Editing a minibinder against a Mycolicibacterium ABM domain protein

How does a helical binder grip a surface where small side chains, aromatic rings and charges lie side by side? This site offers alanine, glycine and serine along with phenylalanine, valine and several charged residues. A binder has to cover the nonpolar parts while leaving each polar group either a partner or access to water. The target is an ABM domain-containing protein from an unclassified Mycolicibacterium, and the sequence shown may be one domain of it.

Target sequence: MNMVTVLAHLRANRGEGEAVEQILTEIVSAARAFDGCIDVRVVRELDDSDQLVIIEKWRDRADFEKFAAVGAEHGPAAKLVKHLQKEPAIRFFEDANI

Starting binder: MSEENKKLIERLEEIAENVDKMPPEEIEKLFVSFFADYAKAKFEGKVNLKVLKEPFKELLEKLEKNGKDFDWMIEIIKNILDSIDKEEENQ

In silico complex, binder last:
């Protein structure tokens, strides 16, 4: 099975974690609808509400990359960037099968 | 037809009827709300893509006629329609 786990670390501007979460509601809804998306969850760091991680499962990396390119100029992803200190840190994983 | 799929069709038809009558921001809200319901139904195995194909096509046509503010939505619908076409090929 070639399923891919994606972790996207988002560092919101100071005090803007809630704004990031509101925008993520739109992005996550779209992601869950996209062909190839298996699961998406957003988690908030317990001691730092401006640090978020999007935990995703996709059929393959290409499906994620296709979704990530959607609406970069005019969509919710474009709105997200102004609330972040830096570009999301995105890393790709395969199941270790343990 | 199942109640979930009838509801999804009605939501797509509502959006399509209003694309040229509402601000793009309001259409985006309807779209996001629809995909929350669609994703839930899809996860539960309740989506019949065959009955949603024509409603998705109609919405796509309306969005394409109404400008660049909908490019994000257009790409998502094209993705879904492509997946339906692939399913029909494989039966």
């Amino acid at each position: 099975m070639n399923m891919v786990t994606v972790l996207a670390h988002l560092r919101a501007n100071r005090g803007e974690g809630e704004a990031v979460e509101q925008i993520l509601t739109e992005i996550v809804s779209a992601a869950r609808a996209f062909d190839g998306c298996i699961d998406v969850r957003v988690v908030r760091e317990l001691d730092d509400s401006d640090q978020l991680v999007i935990i995703e499962k996709w059929r393959d990396r290409a499906d994620f990359e296709k979704f990530a390119a959607v609406g970069a100029e005019h969509g919710p992803a474009a709105k997200l960037v102004k609330h972040l200190q830096k570009e999301p840190a995105i890393r790709f994983f395969e199941d270790a099968n343990i | 037809m199942s109640e979930e799929n009838k509801k999804l069709i009605e939501r797509l038809e509502e959006i399509a009827e209003n694309v040229d009558k509402m601000p793009p921001e309001e259409i985006e809200k309807l779209f996001v709300s629809f995909f929350a319901d669609y994703a839930k139904a899809k996860f539960e195995g309740k989506v019949n893509l065959k009955v949603l194909k024509e409603p998705f096509k109609e919405l796509l046509e309306k969005l394409e006629k109404n400008g660049k503010d909908f490019d994000w939505m257009i790409e998502i619908i094209k993705n879904i329609l492509d997946s339906i076409d692939k399913e029909e090929e494989n039966q």

The binder has 91 residues and meets the target with its second and fourth helices. Every structure here, and every verdict on whether an edit strengthens, weakens or preserves binding, comes from computation and not from measurement. Each mutant is made from, and compared with, the best design so far, called the template.

1. K42T shortens binder Lys42 in helix 2, which only grazes target Arg32, Ala33 and Phe34. If this edit is made, the binder is predicted to bind far worse. The mutant has no reliable placement on the target, so new contacts cannot be described. The lysine's faint contacts do not explain so large a loss, and the starting design remains the template.

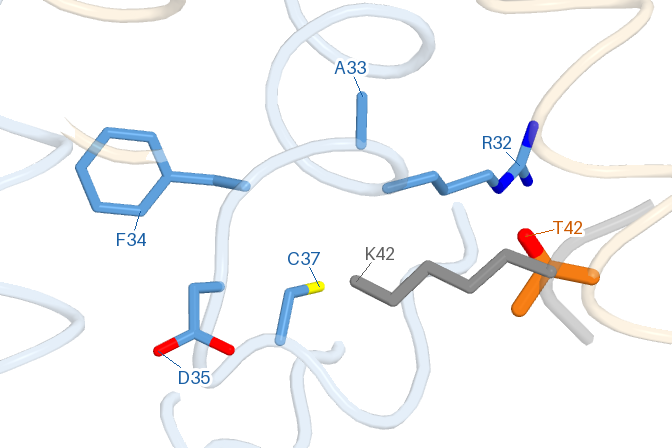
K42T laid onto the template's pose, with the old side chain in gray, the new one in orange, and target Arg32, Ala33, Phe34, Asp35 and Cys37 in blue. Here and below, any dashes link polar atoms that lie close in one sampled model; some don't hold up in repeat predictions, and the text doesn't count them.

2. E28W, A39M and N79D come together. Binder Glu28 forms a salt bridge with target Lys79 while lying near the like-charged Glu26, and binder Ala39 rests on target Arg32. Binder Asn79, in helix 4, lies against target Phe34 and Asp35 and hydrogen-bonds to the latter's backbone. Per the model, binding moves sharply downward, with no trustworthy pose. A lost salt bridge, crowding by methionine or a new acid beside target Asp35 could each contribute. The edits are dropped.

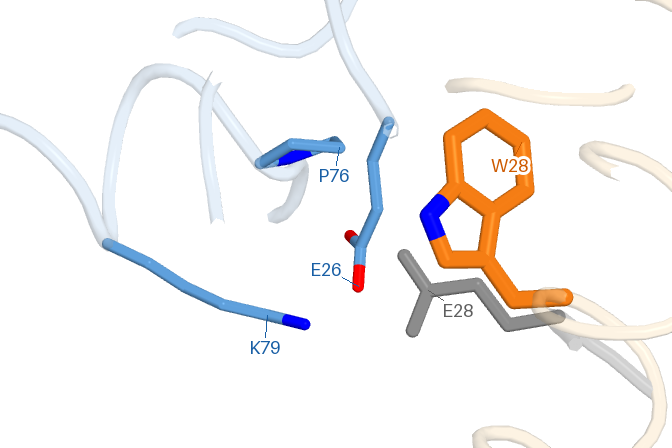
E28W laid onto the template's pose, with target Glu26, Pro76 and Lys79.

3. A36G, K42E and S83V alter binder Ala36, which skims target Ser29, the lightly engaged binder Lys42, and binder Ser83, which sits against target Asp35. Predicted binding worsens greatly, and the complex is left undefined. Glycine tends to loosen helices, glutamate reverses a charge, and valine offers an acid no polar partner, but these possible costs cannot be separated. The template stands.

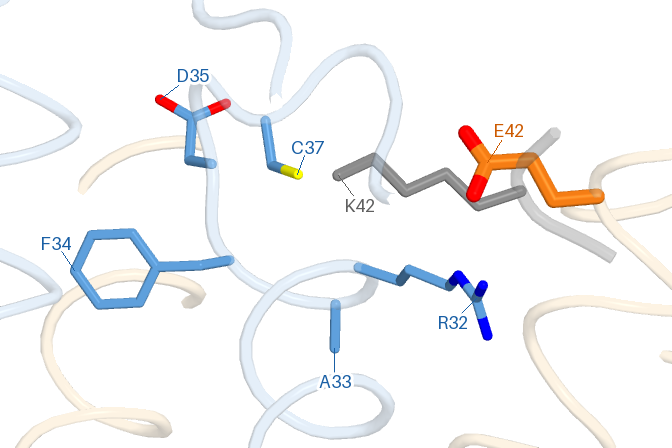
K42E superposed on the template's pose, near target Arg32, Ala33, Phe34 and Asp35.

4. K68Y puts an aromatic ring in place of binder Lys68, a helix 4 residue that just reaches target His74. When the edit is modeled, the complex is destabilized and its arrangement becomes uncertain. Such a marginal contact gives no clear reason for the result. Lysine stays.

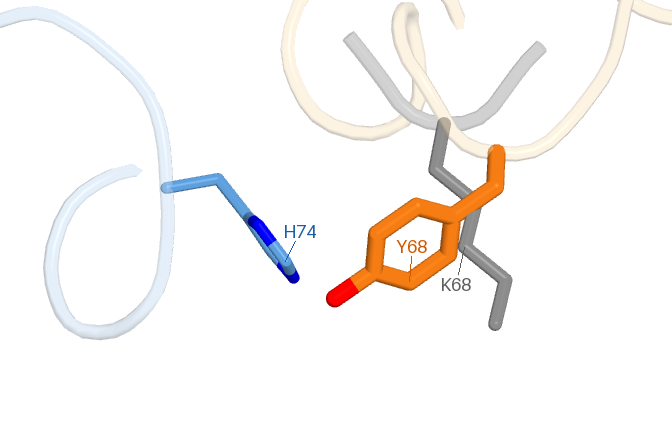
K68Y beside target His74.

5. F35D, A36Q and S83F replace binder Phe35, which leans on target Ala33, and the small binder residues Ala36 and Ser83, next to target Ser29 and Asp35 respectively. If these edits are made, much weaker binding is expected. No dependable pose emerges. A charge facing a methyl group, or extra bulk at either small position, might be responsible, and none of the edits is kept.

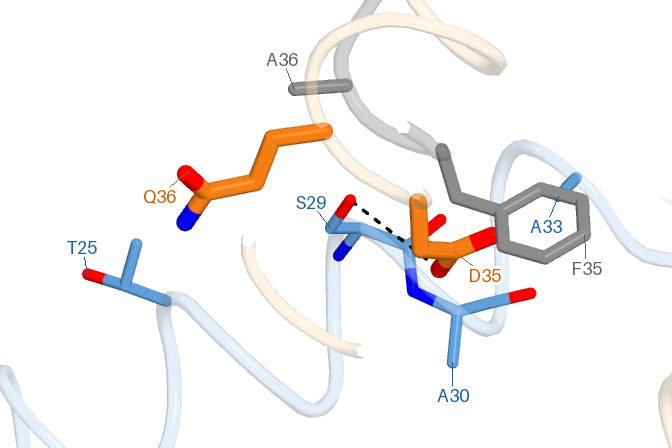
F35D and A36Q with target Thr25, Ser29, Ala30 and Ala33.

6. N79M changes only binder Asn79, the residue that meets target Phe34 and bonds to the backbone of target Asp35. Per the model, binding falls far below that of the template, and the mutant cannot be placed with confidence. Methionine is longer and lacks the amide, so losing the hydrogen bond may be part of the cost. Asparagine is retained.

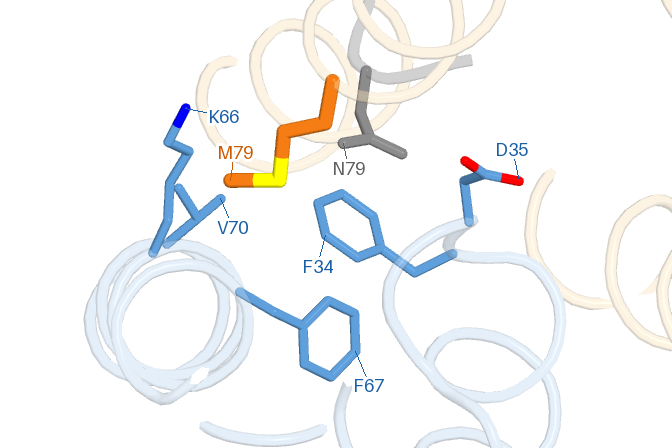
N79M with target Phe34, Asp35, Lys66, Phe67 and Val70.

7. F35T trades the ring of binder Phe35, resting on target Ala33, for a small side chain with a hydroxyl. Computed binding improves greatly. Binder Thr35 still touches target Ala33 and adds a hydrogen bond to target Ser29. That serine also bonds to the backbone of binder Val32 and Ala36, while binder Lys42 gains a bond to the backbone of target Arg32. The ring probably held helix 2 away from a patch of small target residues, and threonine seems to allow a closer fit while supplying a polar partner. This mutant becomes the template.

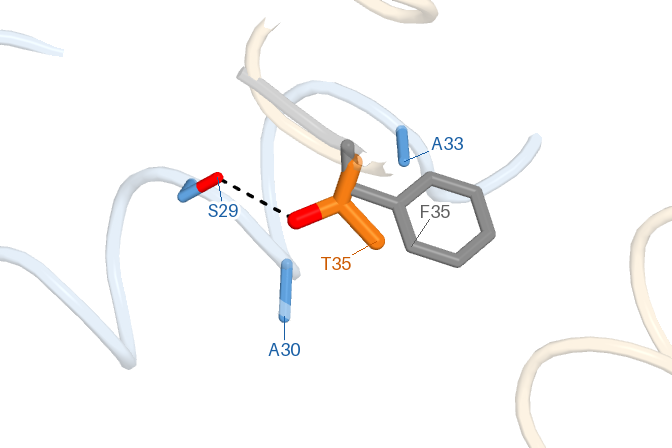
F35T with target Ser29, Ala30 and Ala33.

8. N79H puts an imidazole where the amide of binder Asn79 meets target Phe34 and Asp35. When this is modeled, the complex is strongly destabilized. Histidine keeps both contacts and the backbone hydrogen bond, but target Arg32 loses its bond from binder Lys42 and its contact with binder Phe43. The larger ring may shift how the binder sits, though the contacts do not settle the cause. Hydrogen bonding alone appears insufficient at this position, and the edit is discarded.

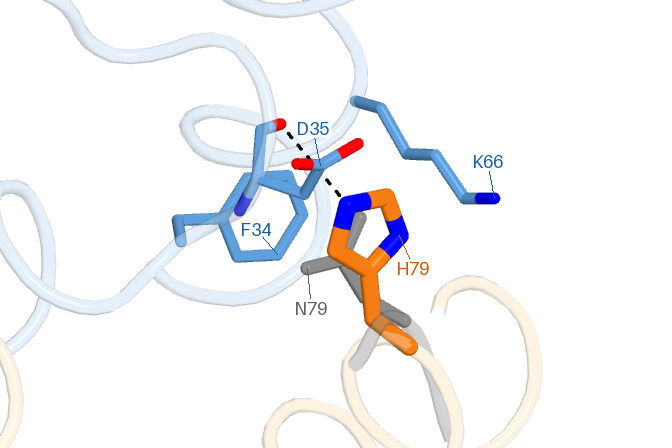
N79H with target Phe34, Asp35 and Lys66.

9. Y38M, A39D and N79F affect binder Tyr38, which covers target Ala33, binder Ala39 against target Arg32, and binder Asn79 at target Phe34 and Asp35. If all are made, the binder is predicted to bind much more weakly, and no credible complex is found. Aspartate might have paired with the arginine, but any such benefit is invisible in this combination. Phenylalanine cannot make the asparagine's hydrogen bond, which is one possible cost. The template is unchanged.

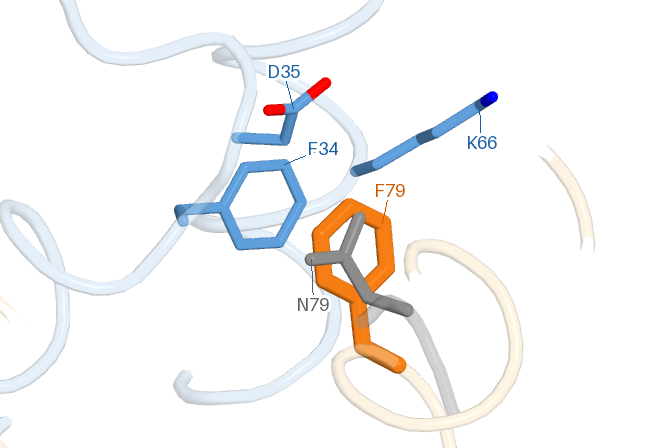
N79F with target Phe34, Asp35 and Lys66.

10. V32N joins Y38M and N79H. Binder Val32 touches target Glu26 and bonds through its backbone to target Ser29, while binder Tyr38 and Asn79 cover the target from Ala33 to Asp35. Per the model, binding moves steeply downward, leaving no reliable contacts to read. N79H was very costly alone and could suffice as an explanation, so little is learned about its companions. All are dropped.

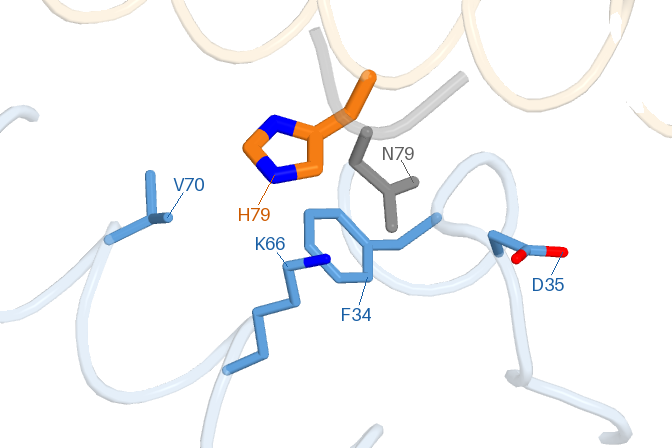
N79H with target Phe34, Asp35, Lys66 and Val70.

11. Y38R, F43Q and D71F replace binder Tyr38 on target Ala33, binder Phe43 on target Arg32 and Ile38, and binder Asp71, which brushes target His74. Predicted binding worsens severely, and the pose is unresolved. Swapping two aromatic residues of helix 2 for polar ones plausibly removes useful packing, though no single edit can be blamed from this mutant. The template stays.

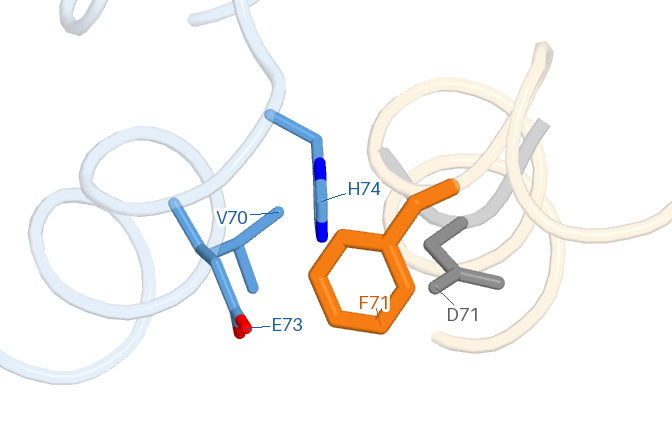
D71F with target Val70, Glu73 and His74.

12. K42M, F43W and W72Q span both contact helices. Binder Lys42 bonds to the backbone of target Arg32 and Phe34, and binder Phe43 lies on target Arg32 and Ile38. Binder Trp72 spreads across target Ala30, Val70, His74, Gly75 and Pro76. When the edits are modeled, the complex is greatly destabilized and has no settled geometry. Glutamine is unlikely to replace the broad face of tryptophan, and methionine cannot donate lysine's hydrogen bonds, but each edit's share is unknown. None is carried forward.

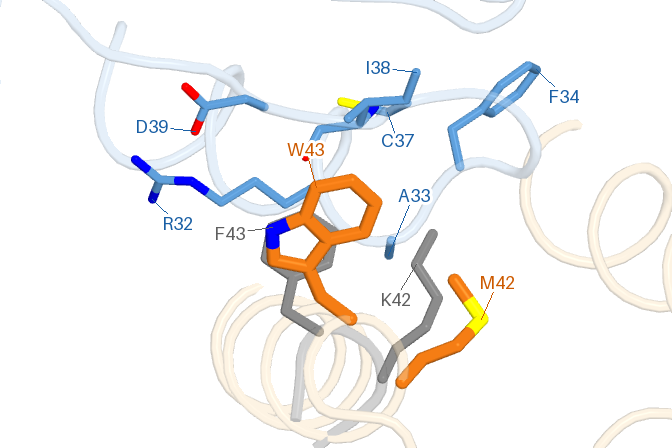
F43W and K42M laid onto the template's pose, with target Arg32, Ala33, Phe34 and Ile38.

13. K6R changes binder Lys6 in helix 1, which has no lasting contact with the target. If it is made, the binder is expected to bind about equally well. Arginine makes no steady contact either, and preserving a charge away from the interface presumably alters little. The template keeps lysine.

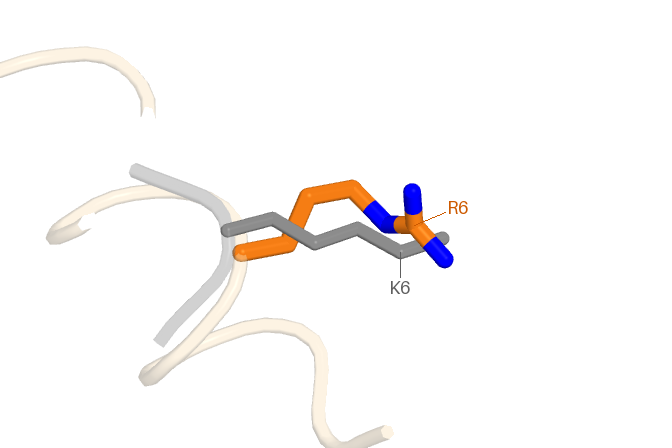
K6R, with no target residue near enough to draw.

14. Y38R, now alone, removes the ring of binder Tyr38 from target Ala33. Per the model, binding drops a long way, with no convincing placement for the mutant. A flat ring probably covers alanine's methyl group better than a flexible, charged side chain can. This edit could by itself account for the result of mutant 11. Tyrosine stays.

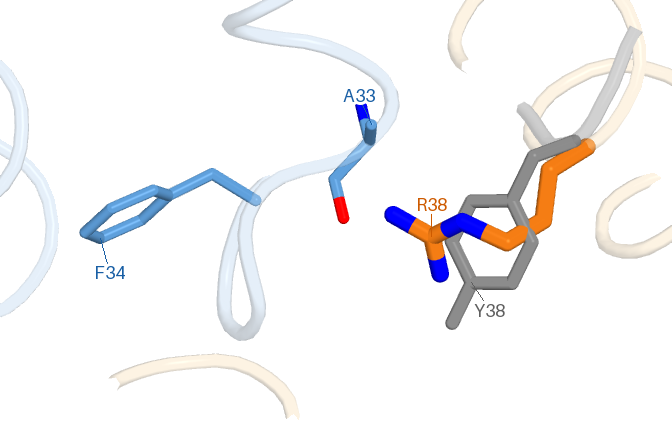
Y38R superposed on the template's pose, with target Ala33 and Phe34.

15. K42R preserves the charge of binder Lys42, which hydrogen-bonds to the backbone of target Arg32 and Phe34. Computed binding worsens. Arginine makes neither bond and only brushes target Asp35. Its longer, flatter end apparently fits this stretch of backbone less well than lysine's compact amino group, so the edit is not kept.

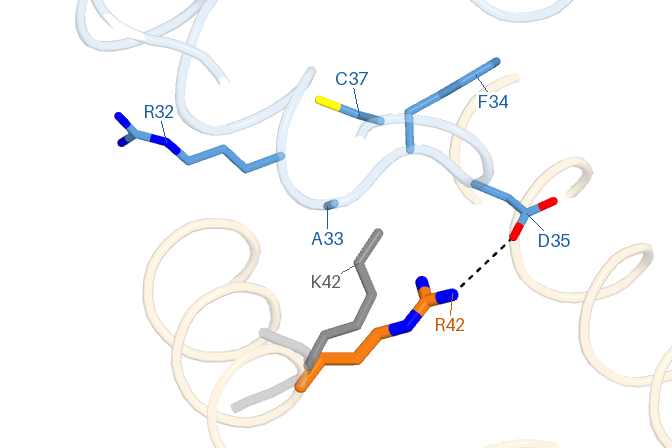
K42R with target Arg32, Ala33, Phe34, Asp35 and Cys37.

16. E75F replaces binder Glu75, a helix 4 acid lying against target Val70. When it is modeled, the complex is stabilized. The new ring contacts target Phe34, Lys66, Phe67 and Val70, and binder Ile76 now reaches target Phe67 too. This largely nonpolar patch likely suits a ring better than a carboxylate, which is costly to take out of water. Target Arg32 loses its bond from binder Lys42 and its contact with binder Phe43, as in mutant 8, so those losses need not be decisive. This mutant becomes the template, carrying F35T and E75F.

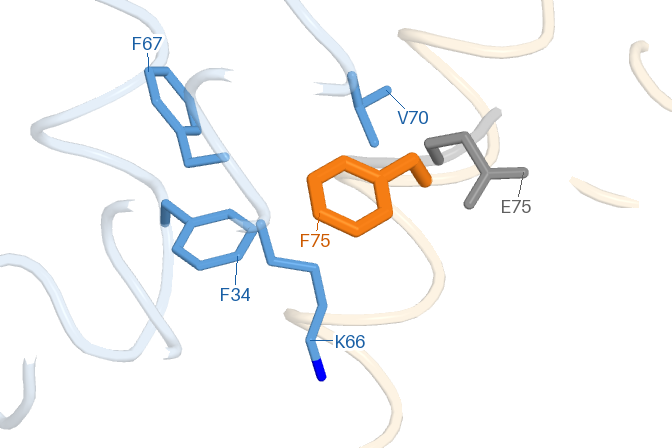
E75F with target Phe34, Lys66, Phe67 and Val70.

17. V32I, D71V and E87A change binder Val32 at target Glu26 and Ser29, binder Asp71, which now rests on target His74, and binder Glu87, which has no regular partner on the target. If these edits are made, the binder is predicted to bind better. Binder Ile32 and Val71 keep their predecessors' contacts, and binder Ala87 stays off the interface. Added nonpolar surface or reduced negative charge may help, but the contacts do not reveal which edit matters. All three enter the template.

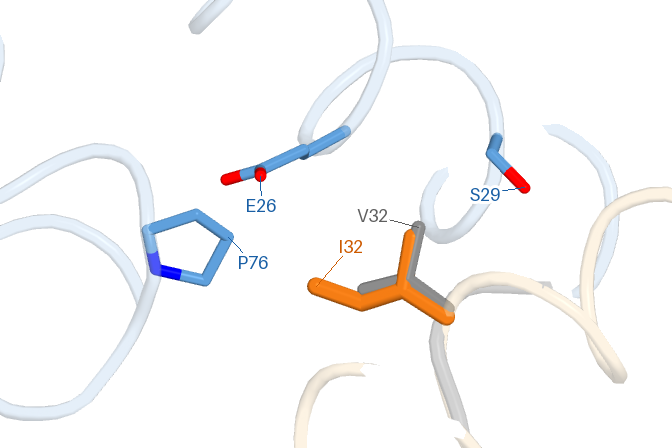
V32I with target Glu26, Ser29 and Pro76.

18. E28H replaces binder Glu28, which in this template only skirts target Gly75 and Pro76. Per the model, binding moves neither appreciably up nor down. Histidine finds no steady partner on the target. With the starting design's salt bridge already gone, there is probably little to lose here, and the template keeps glutamate.

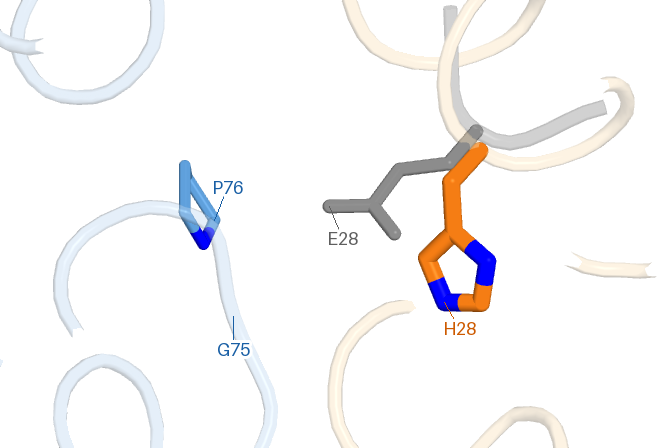
E28H with target Gly75 and Pro76.

The best design is mutant 17, which carries V32I, F35T, D71V, E75F and E87A. It is predicted to bind far better than the starting binder, and its interface is modeled with confidence.

Final binder: MSEENKKLIERLEEIAENVDKMPPEEIEKLFISFTADYAKAKFEGKVNLKVLKEPFKELLEKLEKNGKDFVWMIFIIKNILDSIDKAEENQ

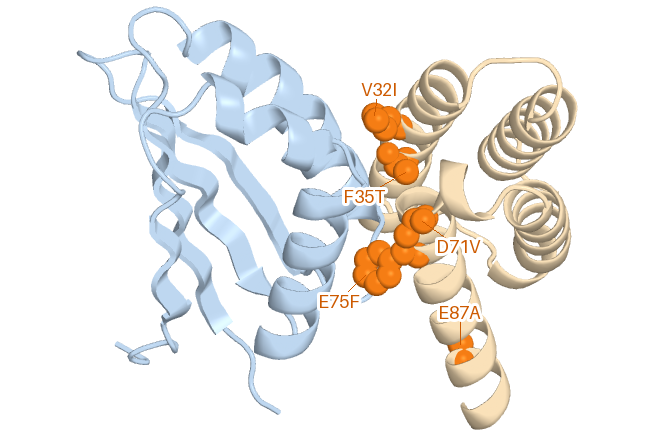
The whole final complex, with the target in pale blue, the binder in pale orange and the side chains that differ from the start as orange spheres.

On binder helix 2, the predictions favor a close fit against target Ser29, Ala30 and Ala33. Binder Thr35 supplies a small side chain and a hydroxyl, while the backbone of binder Ile32 and Ala36 also bonds to the serine. Binder Tyr38 covers target Ala33 with a ring, and binder Ala39 lies against target Arg32. Lysine is preferred to threonine or arginine at binder position 42, although it is not among the final design's main contacts.

On helix 4, they favor nonpolar coverage: an aromatic ring at binder position 75 for target Phe34, Phe67 and Val70, with binder Val71, Trp72 and Ile76 alongside, though those three are never tested singly. At the target's Phe34 and Asp35 loop, the compact polar binder residues Asn79 and Ser83 remain, and every mutant that replaces the asparagine is predicted to bind far worse. The predictions argue against a bulky ring at binder position 35, arginine at 38, tyrosine at 68 and larger side chains at 79, and against assuming that an interface edit is harmless because it preserves a charge or a hydrogen bond.